User: What surface of Legionella IcmL (DotI) does this nanobody cover?

Target: MRSKITALLLFFFLSSTYADDTTTKVGNWAQQVLMDTLSASYRDTPADIEEVQKNFLPEAWGPMHLFFLDKRVQINEEKLTLHPQIRTTPAVIESNNCSVSPCWQVKQSFNIPELSLTIDFTLQIVPASVVKKATSPFLIQSLSIVMHND

Starting nanobody: EVQLVESGGGVVQPGGSLRLSCAASGFNLRYNAASWVRQAPGKGPEWVSSILSSGDIKLYADSVKGRFTISRDNSKNTLYLQMNSLRPEDTALYYCARDRVVIPINGIAIPGRHSSQGTLVTVSS

Backbone model:
Amino acid sequence: MRSKITALLLFFFLSSTYADDTTTKVGNWAQQVLMDTLSASYRDTPADIEEVQKNFLPEAWGPMHLFFLDKRVQINEEKLTLHPQIRTTPAVIESNNCSVSPCWQVKQSFNIPELSLTIDFTLQIVPASVVKKATSPFLIQSLSIVMHND
Amino acid sequence: EVQLVESGGGVVQPGGSLRLSCAASGFNLRYNAASWVRQAPGKGPEWVSSILSSGDIKLYADSVKGRFTISRDNSKNTLYLQMNSLRPEDTALYYCARDRVVIPINGIAIPGRHSSQGTLVTVSS
Repeated sequence: MRSKITALLLFFFLSSTYADDTTTKVGNWAQQVLMDTLSASYRDTPADIEEVQKNFLPEAWGPMHLFFLDKRVQINEEKLTLHPQIRTTPAVIESNNCSVSPCWQVKQSFNIPELSLTIDFTLQIVPASVVKKATSPFLIQSLSIVMHND
Repeated sequence: EVQLVESGGGVVQPGGSLRLSCAASGFNLRYNAASWVRQAPGKGPEWVSSILSSGDIKLYADSVKGRFTISRDNSKNTLYLQMNSLRPEDTALYYCARDRVVIPINGIAIPGRHSSQGTLVTVSS
């Protein structure tokens, strides 16, 4: 016989899980993607890069790829493994600067101590439904990167 | 301390050429993207050109493509901008930047917060 206490705890847990705002889910997803993407190492393989690339539409991958082309010389020569640090929480708003609706703008900043670098991102994010075979709930449609050397 | 010192500006007639230099100290240009930014009188800053760490990737604003060439000499830790076929609208204070290097699809530069003086280019008859 299930106790009333056990049933209450299970119901509370499920309710908390399903009450998250879509804006909060977008911000949390974007933060994790950027943390994974910025966690680069001189030991990275092409498969490691392809895994993070799956979160980006082709237009968005271009700027990210250029950032890493710029930083790979130092990463490889100094044999670095990067440990990005979250500087700001994600600032998420609804956006009309995408090819589809709904669309979100996410702004967030990170530090990369090994490169003495602070990076400000502005992302445009769309639902993964824009592609047939997405492996994530969202995709980055476009982004811009501003670098500040410490 | 990080320093960027620009030189090579001056007065030149339309159609003329100038070569700007930016001597860097306190960091390696080899490991950093570097940019030229200009600010005309009464206007906001305008991104001109960037060179990535590899030196193989060079980016230019549409307004200067085919006339300006960015380059660097890592042994001298110095960035260059060769400016040919100069026009009166190229008149501006030119400065180099490591900070606020923008890597966007549209190439819009954000002005640096650095303390360098820049080098003035005046294109007039």

Reply: It covers a helical stretch of the target, from Glu59 to Glu77, and a strand running through Ile145 to Asn149. Numbering is sequential along each chain, with no antibody scheme. All structures and binding changes here are computed, and none is confirmed by measurement.

User: Might a candidate with Ser53Asp and Ile105Val bind more poorly?

Reply: Yes, poorer binding is expected, so the start remains our baseline, the best design so far. In the binder's second loop, CDR2, Ser53 hydrogen-bonds to target Asp70, while Ile105 in CDR3 rests on target Glu59 and Pro63. The candidate has no reliable pose, but repulsion between neighbouring aspartates is a plausible cause.

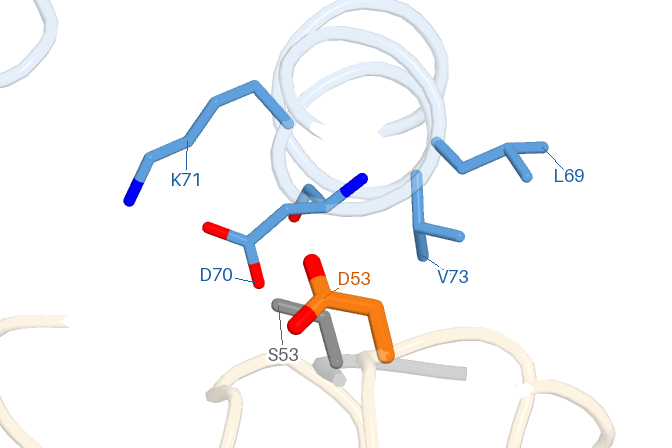
Ser53Asp beside target Asp70, with the old side chain gray, the new one orange and target residues blue. In every panel, a dashed line is a polar contact in that particular model; the discussion ignores those that don't recur across predictions.

User: Is binding lower or higher after Tyr31Gln and Arg100His?

Reply: Lower, by prediction. Tyr31 in CDR1 lies against target Val73 and Gln74 and hydrogen-bonds to Glu77. Arg100 in CDR3 pairs its backbone with target Met147 and touches His148. The new contacts are uncertain, though glutamine may miss the packing an aromatic ring supplies.

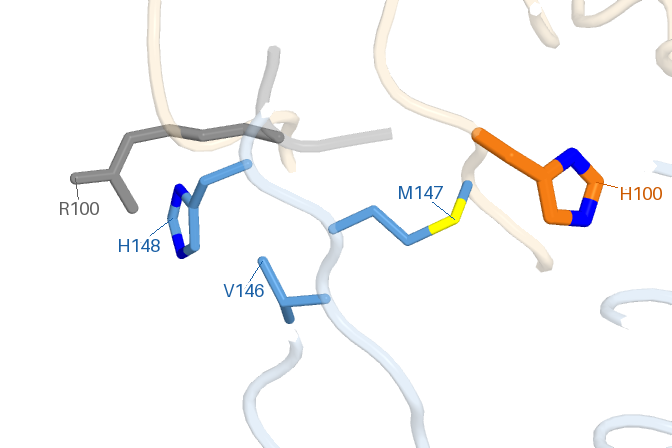
Arg100His, laid onto the baseline pose, near target Val146, Met147 and His148.

User: Would Arg100Pro and Val101His be worth keeping?

Reply: No, predicted binding declines. Both original residues form backbone hydrogen bonds with target Met147. Proline lacks an amide hydrogen and restricts the backbone, so it could disrupt this strand pairing, although no dependable pose shows that.

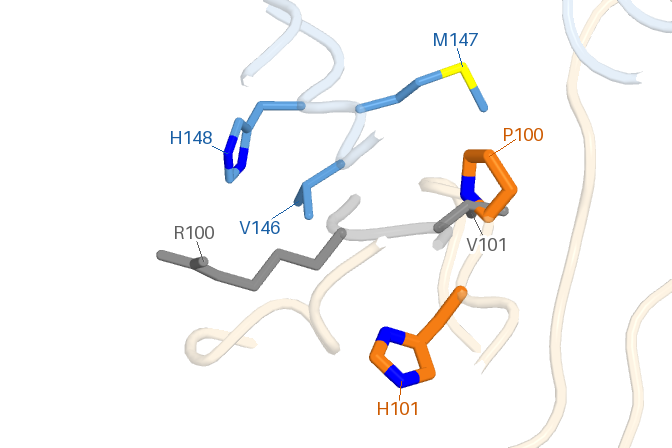
Arg100Pro and Val101His, laid onto the baseline pose, along target Val146 to His148.

User: Is the candidate with Leu52Phe and Ser53Met worse than the baseline?

Reply: Yes, it is predicted to be worse. Binder Leu52 and Ser53 both sit against target Asp70. Larger side chains may crowd the helix there, but the candidate cannot be placed with confidence.

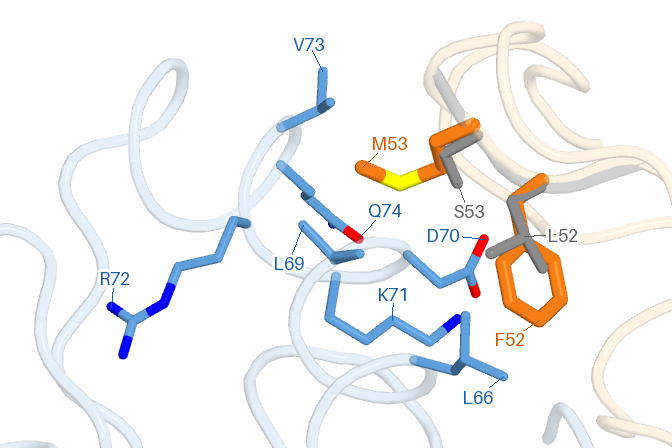
Leu52Phe and Ser53Met, laid onto the baseline pose, near target Leu66, Asp70 and Val73.

User: Tell me what Ser54Gly and Ile57Phe do to affinity.

Reply: They raise predicted affinity, making this the baseline. In CDR2, Ile57 touches target Leu66, whereas Phe57 reaches Leu69 too, suggesting that the ring covers this hydrophobic patch better. Ser54 has no stable contact, and Gly54 only grazes the helix. Elsewhere, binder Asp99 gains a backbone hydrogen bond with target Asn149, and binder Ile105 leaves target Pro63. Neither swap can take sole credit.

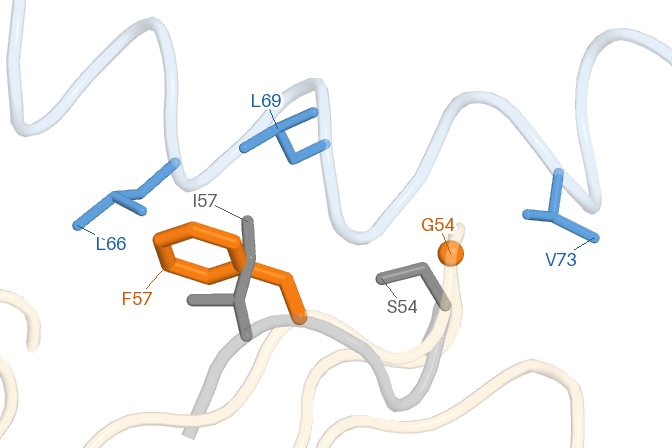
Ser54Gly and Ile57Phe near target Leu66, Leu69 and Val73.

User: Do Ala33His and Arg98Thr make a weaker or stronger partner?

Reply: Weaker, the prediction suggests. Ala33 in CDR1 hardly reaches target Asp70, while histidine packs against it and adds a hydrogen bond. However, Arg98, at the base of CDR3, hydrogen-bonds to target Asn149 and Asp150, and threonine merely brushes Asn149. Binder Phe57 also loses target Leu66. These losses may outweigh the gain.

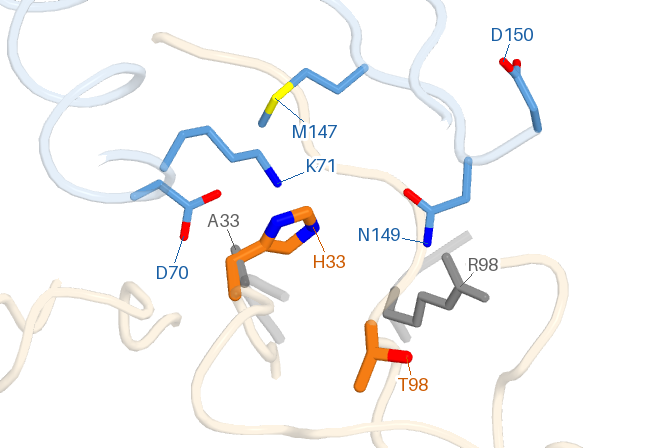
Ala33His and Arg98Thr near target Asp70, Asn149 and Asp150.

User: Might Tyr31Ala with Val102Phe bind more poorly?

Reply: Yes, far poorer binding is expected, with no trustworthy pose. In this baseline, Tyr31 spans target Val73, Gln74, Glu77 and Glu78, and Val102 in CDR3 meets target Val146. Alanine removes the ring and its hydrogen-bonding hydroxyl, while phenylalanine may overfill the space beside the strand.

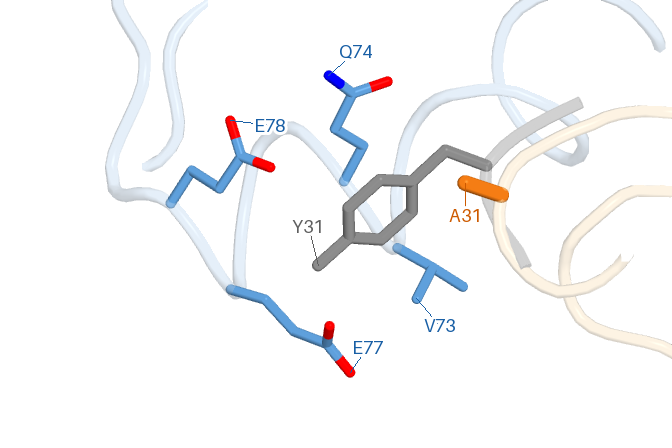
Tyr31Ala near target Val73, Gln74, Glu77 and Glu78.

User: Is binding lower or higher after Ala33Lys and Arg100Lys?

Reply: Much lower, as modelled. Binder Ala33 is near target Asp70, and binder Arg100 lies on target Val146 and His148. Lysine could in principle pair with that aspartate, but no convincing complex emerges, and the old contacts don't explain so large a drop.

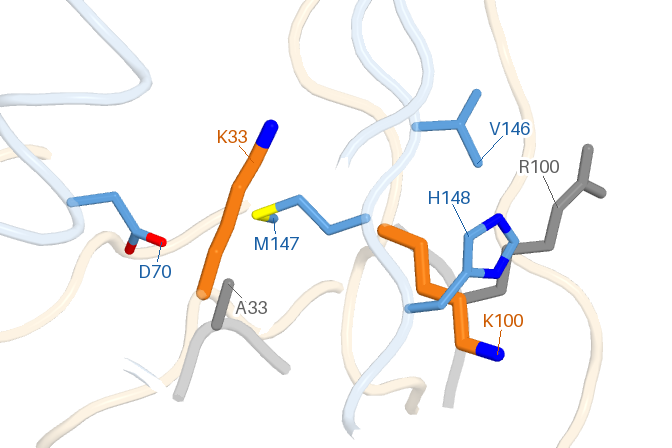
Ala33Lys and Arg100Lys near target Asp70, Val146 and His148.

User: Are Val101Lys and Pro104Thr worth adopting?

Reply: No, computed binding declines. Lys101 retains valine's packing and backbone bond with target Met147 and adds a salt bridge to target Asp70. Further along CDR3, position 104 only skims the target with either residue. Binder Arg98 and Asp99, however, lose backbone bonds to target Asn149, which may cost more than the salt bridge returns.

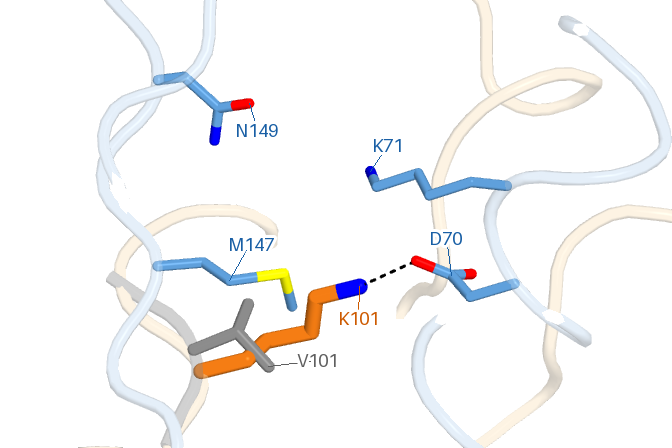
Val101Lys near target Asp70, Met147 and Asn149.

User: Is the candidate with Ser53Thr and Ile105Arg worse than the baseline?

Reply: Yes, far worse in the prediction. Ser53 fits closely against target Asp70, whereas Ile105 now just brushes target Ser142 to Ser144. Threonine's extra methyl may not fit, or arginine's charge may be unwelcome by the strand. Without a credible pose, both remain guesses.

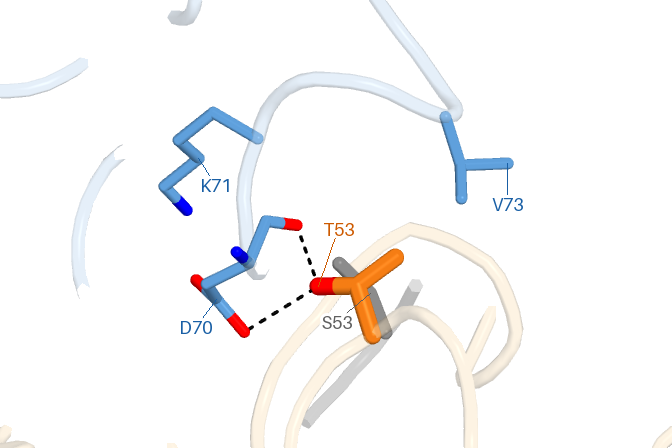
Ser53Thr near target Asp70, Lys71 and Val73.

User: What do Tyr31Leu and Asp99Ser do to affinity?

Reply: They lower predicted affinity sharply and leave the pose unresolved. Leucine is hydrophobic but cannot reproduce tyrosine's flat ring or its hydrogen bond to target Glu77. Asp99 holds target Asn149 through its backbone, so any effect of serine may come through loop shape.

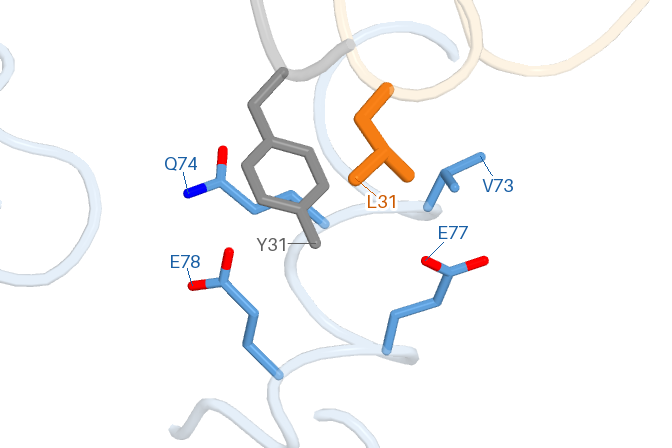
Tyr31Leu near target Val73, Gln74, Glu77 and Glu78.

User: Do Ala33Met and Leu52Ile give a weaker or stronger partner?

Reply: A much stronger one is predicted, and it becomes the baseline. Where alanine scarcely meets target Asp70, Met33 packs against it and bonds to it through the backbone. Ile52 keeps leucine's contacts with target Leu66 and Asp70 and adds Leu69. Binder Ser53 gains target Val73, though binder Phe57 loses Leu66. Together, the two nonpolar side chains seem to fit the helix more snugly.

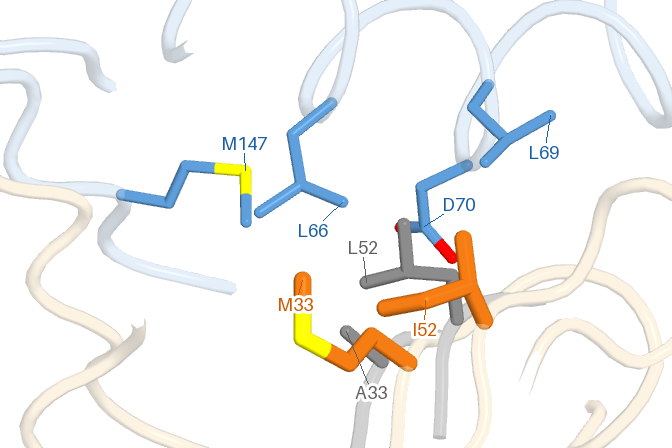
Ala33Met and Leu52Ile near target Leu66, Leu69, Asp70 and Met147.

User: Might Met33Val and Ser53Gly weaken binding?

Reply: Yes, a large loss is expected. Val33 still touches target Asp70 but lacks methionine's backbone bond, and Gly53 gives up serine's hydrogen bonds and close packing. Binder Ile52 and Gly54 also lose contacts with target Leu69, as does binder Arg98 with the backbone of target Asp150. The smaller residues probably loosen the fit beyond their own positions.

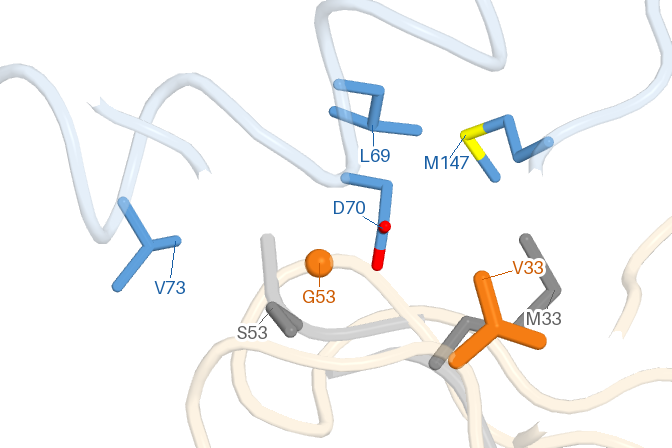
Met33Val and Ser53Gly near target Leu69, Asp70, Val73 and Met147.

User: Is binding lower or higher after Tyr31Arg and Asp99Ala?

Reply: Far lower by computation, and no firm pose results. Arginine might seem suited to target Glu77 and Glu78, but charge may not replace the fit of Tyr31 against them. Alanine could also disturb the backbone pairing of Asp99 with target Asn149, so either swap may be responsible.

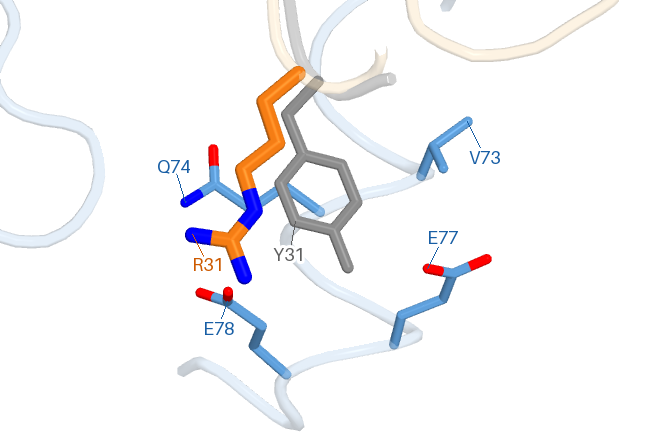
Tyr31Arg, laid onto the baseline pose, near target Val73, Gln74, Glu77 and Glu78.

User: Would Ser53Ala and Pro104Thr be worth keeping?

Reply: Yes, predicted binding improves, and both enter the baseline. Ala53 keeps the backbone bond and packing with target Asp70, while losing serine's hydroxyl bond and its contact with target Val73. Binder Gly54 loses its backbone bond to target Leu69. Thr104 settles against target Ser144, which proline only skims. That may help, but Pro104Thr also appears in the weaker Val101Lys candidate, and the contacts don't fully explain the gain.

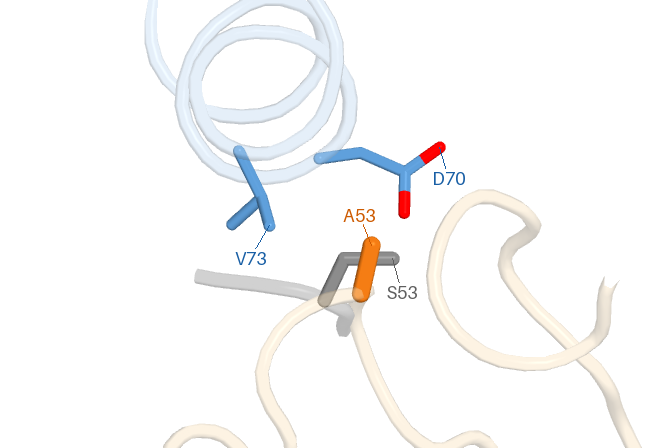
Ser53Ala near target Asp70 and Val73.

User: Which design is best overall?

Reply: This last baseline, predicted to bind far better than the start. It carries Ala33Met, Leu52Ile, Ser53Ala, Ser54Gly, Ile57Phe and Pro104Thr.

Final sequence: EVQLVESGGGVVQPGGSLRLSCAASGFNLRYNMASWVRQAPGKGPEWVSSIIAGGDFKLYADSVKGRFTISRDNSKNTLYLQMNSLRPEDTALYYCARDRVVITINGIAIPGRHSSQGTLVTVSS

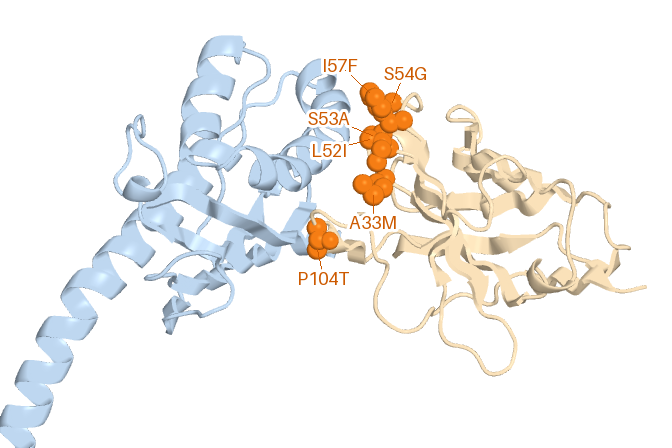
The final complex, with the target pale blue, the binder pale orange and side chains that differ from the start as orange spheres.

User: What does this target want from a binder?

Reply: The predictions favor close packing on the helix and backbone pairing along the strand. Because swaps come in pairs, preferences at single positions are inferences.

On the helix, they favor binder Tyr31 against target Val73, Gln74, Glu77 and Glu78, beside a salt bridge from binder Arg30 to Glu77. Around target Asp70, they favor a flexible, nonpolar methionine at binder position 33 and a small alanine or serine at 53. Target Leu66 and Leu69 suit hydrophobic partners, supplied by binder Ile52, Phe57 and Ile108, with Gly54 nearby.

Along the strand, they favor preserving backbone bonds from binder Arg98 and Asp99 to target Asn149, Val101 to target Met147, and Ile103 to target Ile145. Binder Val102 covers target Val146, and the nonpolar side chain of Ile103 reaches target Pro63, Leu66 and Phe67.

They disfavor candidates that replace binder Tyr31, put glycine or anything larger than serine at 53, or put histidine, lysine or valine at 33. A new polar contact with target Asp70 does not appear worth losing the backbone bonds to target Asn149.